A histidine on one helix of Heme-binding protein marked the site addressed here, near a glutamate, a nonpolar patch and a glycine-rich loop. The binder was an antibody Fv.

Target sequence: MGITLEQAQAAVKAAHEKSLEMGVKMNIAVVDAGANLTAFARMDDAWLGSLDISIKKAKTARFFDMPTGAIGGLSQPGGSLFGIEHSNGGLITFPGGIPIKDASGKVIGAIGVSGDSVENDHTVAEAGAQAVGGR

Starting Fv: VH: EVQLVQSGAEVKKPGSSVKVSCKASGGSIRDQAISWVRQAPGQGLEWMGGIYVFENYINYAQKFQGRVTITADESTSTAYMELSSLRSEDTAVYYCARMPENDTTGIDSWGQGTLVTVSS VL: NFMLTQPHSVSESPGKTVTISCTRSSGSIGISTVYWYQQRPGSAPTTVIYRNSNRPSGVPDRFSGSIDSSSNSASLTISGLKTEDEADYYCQSSEIFPTRLVFGGGTKLTVL

Predicted complex (target, then binder):
Amino acid sequence: MGITLEQAQAAVKAAHEKSLEMGVKMNIAVVDAGANLTAFARMDDAWLGSLDISIKKAKTARFFDMPTGAIGGLSQPGGSLFGIEHSNGGLITFPGGIPIKDASGKVIGAIGVSGDSVENDHTVAEAGAQAVGGR
Amino acid sequence: EVQLVQSGAEVKKPGSSVKVSCKASGGSIRDQAISWVRQAPGQGLEWMGGIYVFENYINYAQKFQGRVTITADESTSTAYMELSSLRSEDTAVYYCARMPENDTTGIDSWGQGTLVTVSS
Amino acid sequence: NFMLTQPHSVSESPGKTVTISCTRSSGSIGISTVYWYQQRPGSAPTTVIYRNSNRPSGVPDRFSGSIDSSSNSASLTISGLKTEDEADYYCQSSEIFPTRLVFGGGTKLTVL
């Protein structure tokens, strides 16, 4: 079973709460097992360019079942996956996208967060993912 | 320049566990990927697994899946590898190694190695 | 899944040139980059070639790496051999998704 709407909304809520705690303004996207957008929030005054990026971070993490930051180490010039970001309608190869797993470790969806440093994006994404998978 | 300093040699009994530490000196491991590689006496290099520290993304060699646990503690700049259910064939020198940020398919820096001896 | 095959040993005289081969068993050698490591007796490995042909700072320019697509292999070439070059040499490449490091069996270089 993939992530439910209720679970996706809980992940967005947890990521939003973490963003407020950290004092950052984020776009937060959750996709289901089919990489379809299922829940989304844009905090007031978050960067406009980060809306699309957050969605693509979530899709990227689900397409490859790995954090988007880890793909960056494979996709630099001279690397085996150089240019991968031009596939699939656009991928994001820097931190802020994380698969969401259920209690058994099965990937059921993914979260993508964008609006601050890539480190803060990832931290917020972790908070969202843990609200679902940490049960 | 970041240097990797490992914990000292250990002698272990079959069936026990060992936990080897790898401390980055001169910098943080936060943005690094750390690999673990072992070498049995007179043998070649064998990859065990690695961790992207910041992402806490861990990848294990299939052979060691279920016996090895790789972790990191960013606050102490230390990575760890724990191998459980030790057997005599686990006697080896265990290396931690840094993978380049822009190419995590290879190793650019090696720790000094930690000899683990498993004897009955 | 692939293997990297290296000759077990090679030997050559000081001042001469040696080439150590590293042949990939399946899939193109060009799928992933190749690294080379030097390991002197009793010591940890050190990286002498990264990403096929680049030298880290401090590695002499007499060390060079190359790729040969027609033989599906990588090569480490050491010119102007010195007795200090006597060591074991390992090539390494990777599987991708997930990333797994694959080492060659190692080559013992003897400098006579």
């Amino acid at each position: 079973m993939g992530i439910t709407l209720e679970q996706a909304q809980a992940a967005v809520k947890a990521a939003h709460e973490k963003s407020l705690e950290m004092g950052v303004k984020m776009n937060i996207a959750v996709v289901d097992a089919g990489a379809n957008l299922t829940a989304f929030a844009r905090m007031d005054d978050a960067w406009l360019g980060s809306l699309d990026i957050s969605i693509k971070k979530a899709k990227t993490a689900r397409f490859f079942d790995m954090p988007t930051g880890a793909i960056g180490g494979l996709s630099q010039p001279g690397g085996s996956l150089f240019g991968i970001e031009h596939s699939n309608g656009g991928l994001i190869t820097f931190p802020g996208g994380i698969p969401i797993k259920d209690a058994s470790g099965k990937v059921i969806g993914a979260i993508g967060v964008s609006g601050d440093s890539v480190e803060n994006d990832h931290t917020v994404a972790e908070a969202g993912a843990q609200a679902v998978g940490g049960r | 320049e970041v240097q990797l300093v490992q914990s000292g040699a250990e002698v272990k009994k079959p069936g026990s566990s060992v936990k080897v530490s790898c401390k980055a000196s001169g910098g943080s491991i936060r943005d690094q990927a750390i690999s673990w590689v072992r070498q049995a006496p007179g043998q070649g290099l064998e990859w065990m697994g690695g961790i992207y520290v910041f992402e806490n993304y861990i990848n294990y060699a299939q052979k060691f899946q279920g016996r090895v646990t790789i972790t990191a503690d960013e606050s102490t700049s230390t990575a760890y590898m724990e191998l459980s259910s030790l057997r005599s064939e686990d006697t080896a020198v265990y290396y931690c190694a840094r993978m380049p940020e822009n190419d995590t398919t290879g190793i650019d820096s090696w720790g000094q190695g930690t000899l683990v001896t498993v004897s009955s | 899944n692939f293997m990297l095959t290296q000759p077990h040993s090679v030997s050559e005289s000081p001042g001469k040139t040696v080439t150590i081969s590293c042949t990939r068993s399946s899939g193109s050698i060009g799928i992933s980059t190749v690294y080379w490591y030097q390991q002197r007796p009793g010591s940890a490995p050190t990286t002498v070639i990264y990403r096929n042909s680049n030298r880290p700072s401090g590695v002499p320019d007499r060390f060079s790496g190359s790729i040969d697509s027609s033989s599906n292999s990588a090569s480490l070439t050491i010119s102007g051999l010195k007795t200090e070059d006597e060591a074991d040499y390992y090539c390494q490449s990777s599987e991708i998704f997930p990333t797994r490091l694959v080492f060659g069996g190692g080559t013992k270089l003897t400098v006579l």

All structures and binding effects were computed, and none was tested experimentally. Binder residues carry H: or L: for the heavy or light chain, and target residues have no prefix. Numbering is sequential along each chain.

In the starting model, H:R30 and H:F54 lay against E119, with H:F54 and H:E55 both reaching the histidine, H122. CDR-H3 met G73 and Q76, while the light chain covered the loop around S80 and the nonpolar group of F64, M66, L81 and I84. Each candidate was made from the best design so far, the baseline, and compared with it.

## Candidate 1: H:T105

The H:T105->G mutation decreased predicted affinity and was dropped. This CDR-H3 threonine had only grazed L74, yet the glycine variant could not be placed reliably on the target. Glycine may have loosened the loop in this background, but so faint a contact did not explain the loss.

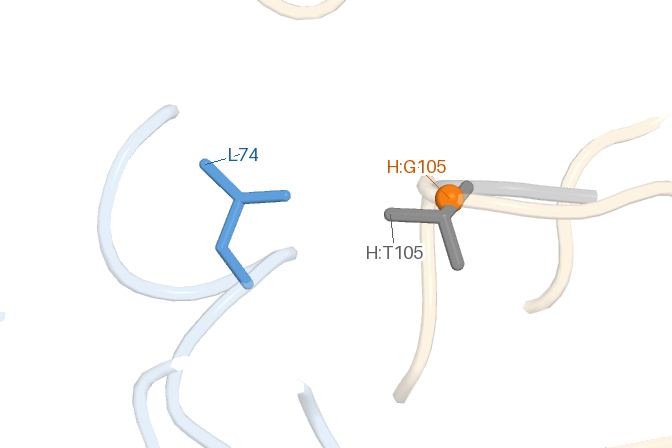
H:T105->G beside L74, with the old side chain gray, the new residue orange and the target blue. The close-ups each come from a single predicted structure, whose polar contacts are dashed; the text goes by what most predictions agree on, which may be fewer bonds.

## Candidate 2: H:F54 and L:I96

With H:F54->K and L:I96->M, predicted binding went down sharply, and the baseline stood. H:F54 in CDR-H2 had rested against P95, E119 and H122, and L:I96 in CDR-L3 against S80 and L81. No dependable bound structure emerged. Lysine might have been a poor substitute for a flat ring, even beside a glutamate, but the two mutations were not separated.

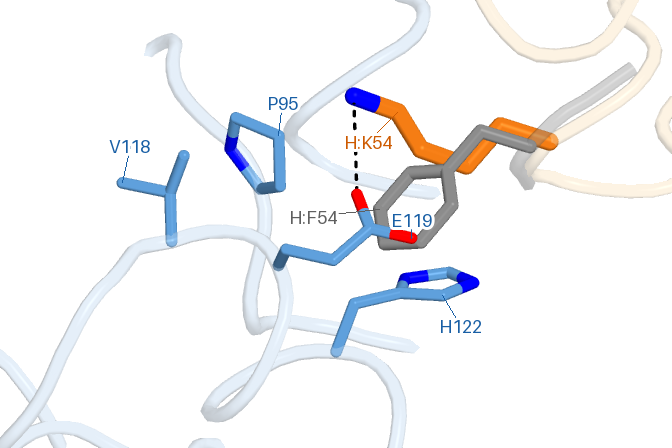
H:F54->K with target residues P95, V118, E119 and H122.

## Candidate 3: H:R30 and H:T104

Once H:R30->K and H:T104->N were made, the modeled interaction was undermined, so neither was kept. H:R30 in CDR-H1 had leaned on E119, and H:T104 in CDR-H3 had shared a main-chain hydrogen bond with G73. Lysine retained the charge and asparagine could in principle make the same bond, but the variant's placement was uncertain and the cause stayed open.

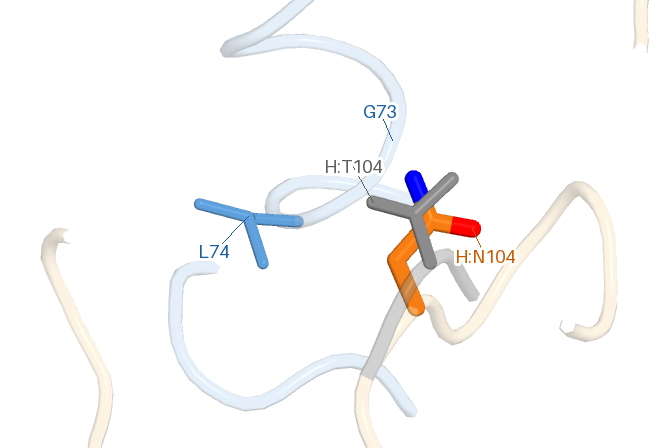
H:T104->N near G73 and L74 of the target.

## Candidate 4: L:I96

L:I96->L appeared to improve binding in the model, and this variant became the baseline. Isoleucine had contacted S80 and L81, whereas leucine settled against L81 alone. Nearby, L:T33 gained a backbone hydrogen bond to S80. Moving the side-chain branch outward may have let the light chain sit better on the target loop while preserving a nonpolar contact.

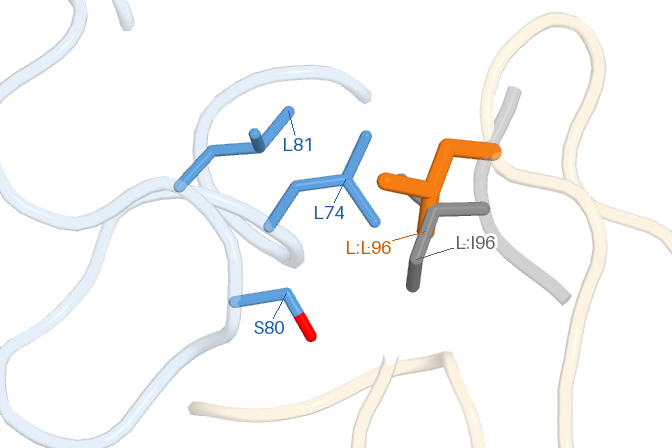
L:I96->L with target residues L74, S80 and L81.

## Candidate 5: L:F97 and L:T99

The predicted consequence of L:F97->H and L:T99->V for complex formation was a large loss, and both were discarded. In the baseline's CDR-L3, L:F97 had nestled among F64, M66, L74 and L81, while L:T99 merely brushed M66 and L74. The variant found no convincing position. A smaller, more polar ring in those greasy surroundings seemed the likelier cause, although it was not tested alone.

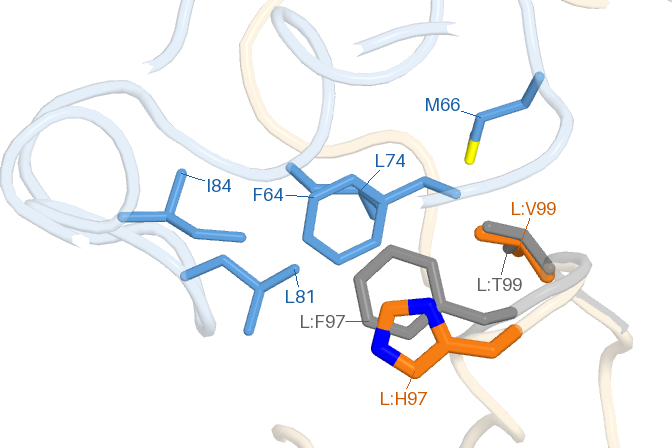
L:F97->H and L:T99->V with target residues F64, M66, L74, L81 and I84.

## Candidate 6: L:T33

Checked in silico, L:T33->E looked like a major downgrade and was set aside. This CDR-L1 threonine had supplied the backbone hydrogen bond to S80, and with glutamate the complex could not be modeled with confidence. A longer, charged side chain probably fitted poorly where the chains approached so closely.

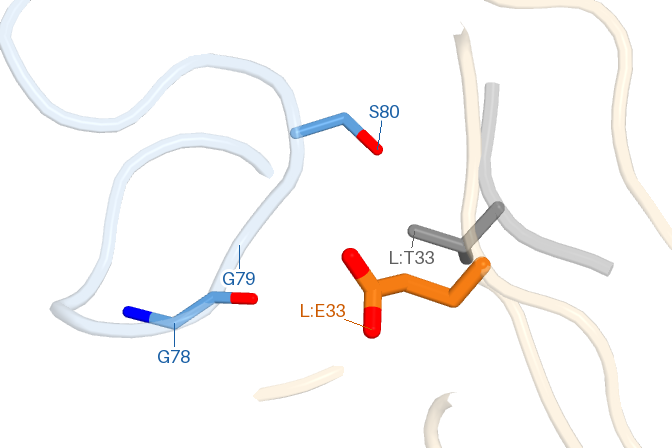
L:T33->E beside target residues G78, G79 and S80.

## Candidate 7: H:N102 and H:T104

Within CDR-H3, H:N102->E and H:T104->G together decreased predicted affinity, leaving the baseline unchanged. Glutamate still lay against Q76, and glycine kept the main-chain bond to G73, so the contacts did not account for the decline. Added charge or loop flexibility could have contributed.

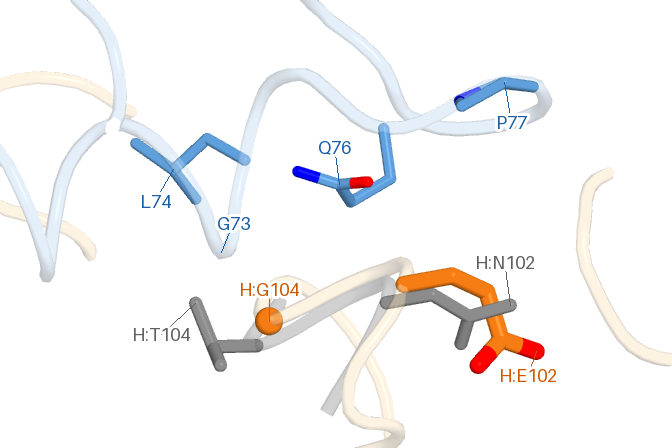
H:N102->E and H:T104->G with target residues G73, L74, Q76 and P77.

## Candidate 8: H:E55 and L:I31

With H:E55->L and L:I31->G, computed binding went up, and both joined the baseline. In CDR-H2, the glutamate had touched P67, G69 and H122. Leucine gave up P67, retained the other two, reached A70 and P95, and added a backbone hydrogen bond to H122. In CDR-L1, both isoleucine and glycine only skimmed S80.

A nonpolar side chain plausibly suited the alanine and proline better, and avoided the cost of stripping water from a carboxylate. The contacts pointed toward H:L55, but the gain belonged to the pair.

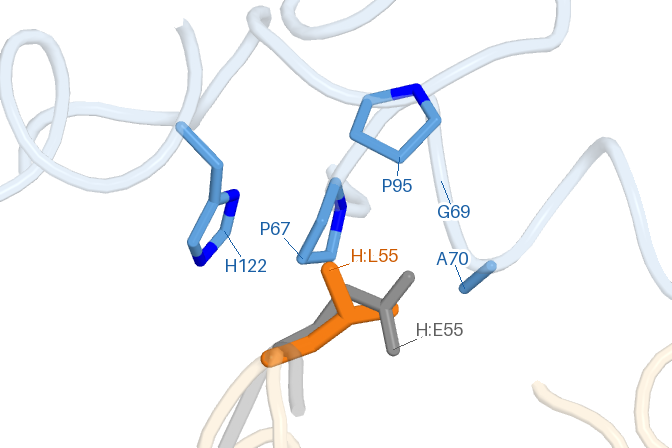
H:E55->L among target residues P67, G69, A70, P95 and H122.

## Candidate 9: H:T104 and L:S32

Once H:T104->D and L:S32->H were introduced, the predicted interaction was severely weakened, and neither went forward. Aspartate lay against L74 without the main-chain bond to G73. In CDR-L1, serine's faint contact with S80 gave way to a histidine with no stable partner.

The damage spread: L:T33 lost its bond to S80, and L:R51 in CDR-L2 lost both its hydrogen bond to the P77 backbone and its contact with G78. This suggested a shift along the whole target loop, which either mutation could have started.

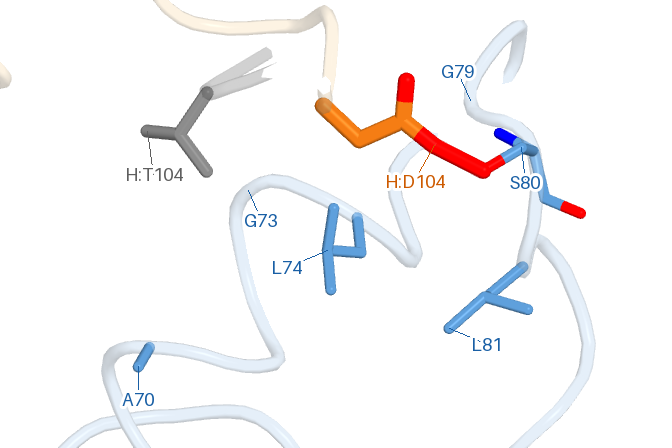
H:T104->D with target residues A70, G73, L74, G79, S80 and L81.

## Candidate 10: H:F54 and L:S32

H:F54->K with L:S32->L appeared to impair modeled binding greatly, so the baseline was retained. The phenylalanine had covered P95, E119 and H122, whereas the serine had scarcely reached S80. No trustworthy bound arrangement was found. Both candidates containing H:F54->K had now fared badly, which cast suspicion on losing the ring without isolating its effect.

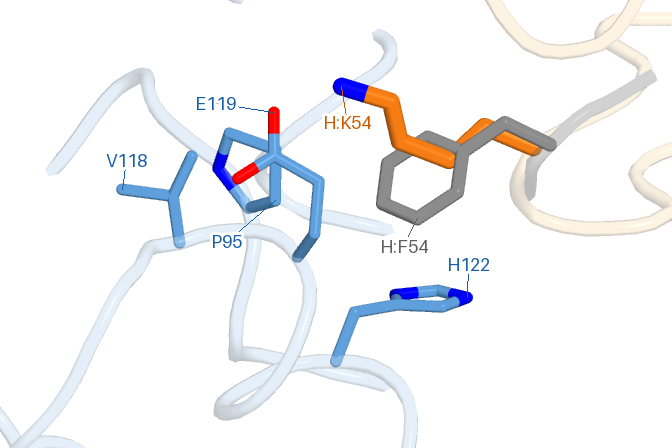
H:F54->K laid onto the earlier design's pose, with target residues P95, V118, E119 and H122.

## Candidate 11: H:Q32 and H:T104

For H:Q32->S and H:T104->H, the computed effect on complex formation was a loss, and the pair was dropped. Neither glutamine nor serine in CDR-H1 held a lasting target contact. Histidine preserved the main-chain bond to G73 and also pressed against that residue. The contacts therefore offered no explanation, and showed that an added contact need not mean a better design.

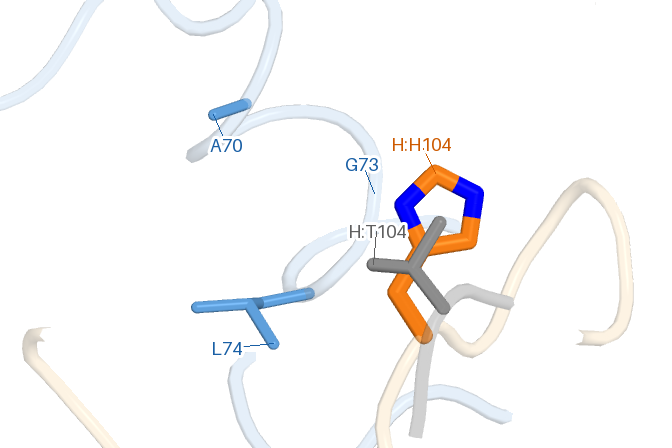
H:T104->H near A70, G73 and L74 of the target.

## Candidate 12: H:L55 and H:T105

Evaluated computationally, H:L55->T with H:T105->I looked like a steep downgrade and was not adopted. Leucine had fitted against G69, A70, P95 and H122, with a backbone bond to the histidine, while H:T105 had been marginal to L74. The variant's binding geometry was unresolved. Shorter, more polar threonine may have failed to fill the leucine's space, though the bulkier isoleucine in CDR-H3 could also have interfered.

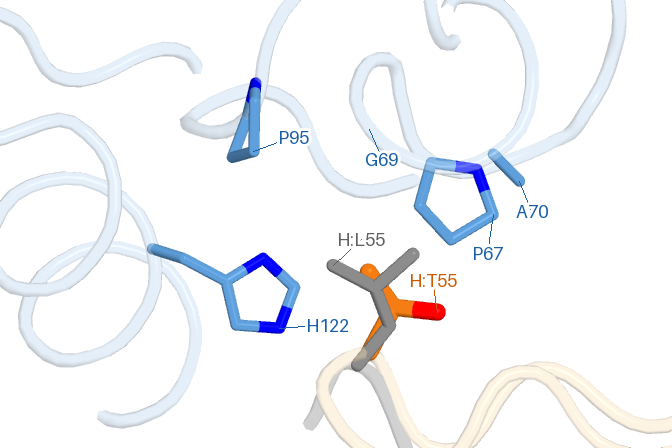
H:L55->T with target residues P67, G69, A70, P95 and H122.

## Candidate 13: L:F97

The L:F97->Y mutation greatly decreased predicted affinity, and phenylalanine stayed. Its ring had sat against F64, M66 and L81, and adding just a hydroxyl left no reliable complex. The patch probably lacked either room or a hydrogen-bond partner for that group.

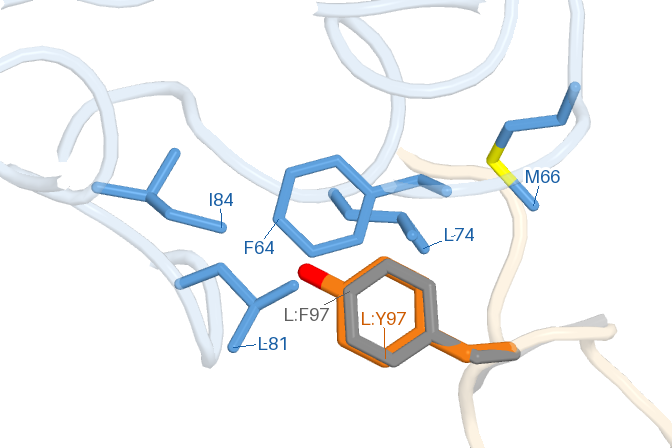
L:F97->Y laid onto the earlier design's pose, with target residues F64, M66, L74, L81 and I84.

## Candidate 14: L:F97

With L:F97->E, expected binding went far down, and the baseline held. Glutamate replaced the ring facing F64, M66 and L81, and again no clear docking emerged. Together with the tyrosine and histidine variants, this suggested that the patch tolerated polar groups poorly, whether or not they came on an aromatic ring.

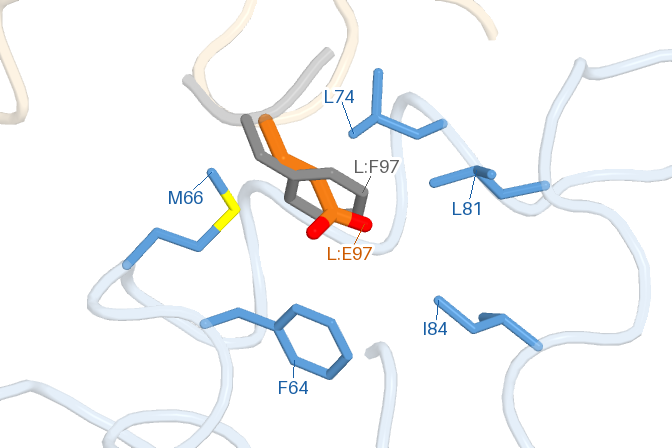
L:F97->E overlaid on the earlier design's pose, beside target residues F64, M66, L74, L81 and I84.

## Candidate 15: H:E101 and H:T105

Once H:E101->K and H:T105->G were made in CDR-H3, the predicted interaction was strengthened, and both were carried forward. Glutamate had grazed G73, and lysine lightly touched Q76 as well. Glycine, like threonine, only brushed L74. Elsewhere, L:T33 gained contact with G79 and L:L96 with S80, while H:F54 drew away from P95 and H:Y57 from M66.

H:T105->G alone had been unfavorable in candidate 1, so the charge reversal may have outweighed it, or its effect may have depended on the surrounding sequence. The faint local contacts could not settle which.

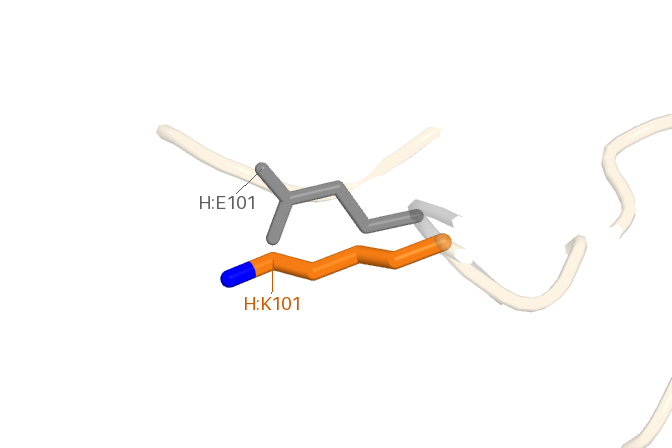
H:E101->K, with no target residue close enough to be drawn.

## The resulting design

Candidate 15 was the best overall and was predicted to bind far better than the start. It carried H:E55->L, H:E101->K, H:T105->G, L:I31->G and L:I96->L, and its interface was modeled with confidence.

Final Fv: VH: EVQLVQSGAEVKKPGSSVKVSCKASGGSIRDQAISWVRQAPGQGLEWMGGIYVFLNYINYAQKFQGRVTITADESTSTAYMELSSLRSEDTAVYYCARMPKNDTGGIDSWGQGTLVTVSS VL: NFMLTQPHSVSESPGKTVTISCTRSSGSIGGSTVYWYQQRPGSAPTTVIYRNSNRPSGVPDRFSGSIDSSSNSASLTISGLKTEDEADYYCQSSELFPTRLVFGGGTKLTVL

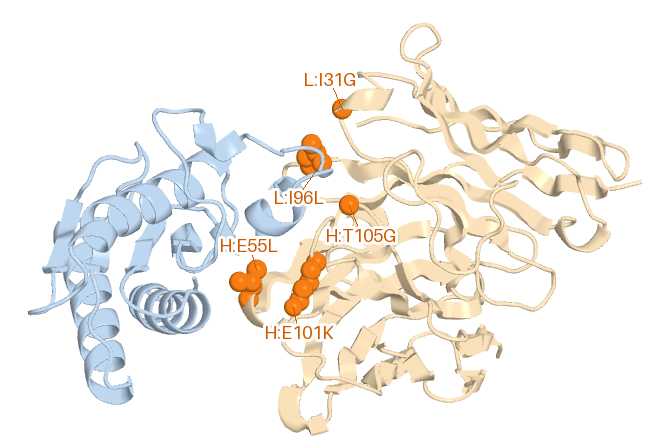
The whole final complex, with the target pale blue, the binder pale orange and side chains that differ from the start as orange spheres.

## What the predictions favored

The models favored nonpolar side chains in two areas. In CDR-L3, L:F97 met F64, M66 and L81, while L:L96, preferred over isoleucine, met L74, S80 and L81. In CDR-H2, H:F54 lay against E119 and H122, and H:L55 against G69, A70, P95 and H122, supported by the unvaried H:Y52 and H:Y57. The heavy-chain preferences rested on paired mutations and were less certain.

Along the stretch from G73 to S80, the favored design bonded closely to the target, through compact threonines at H:T104 and L:T33 and through L:R51 reaching the P77 backbone. H:N102 rested on Q76, and H:K101 and H:G105 were supported only as a pair.

The clearest things to avoid were polar or charged replacements for L:F97 and glutamate at L:T33. More tentatively, the predictions argued against lysine at H:F54, a polar residue at H:L55, and replacing H:T104, since every candidate that did so fell behind, even when the bond to G73 survived.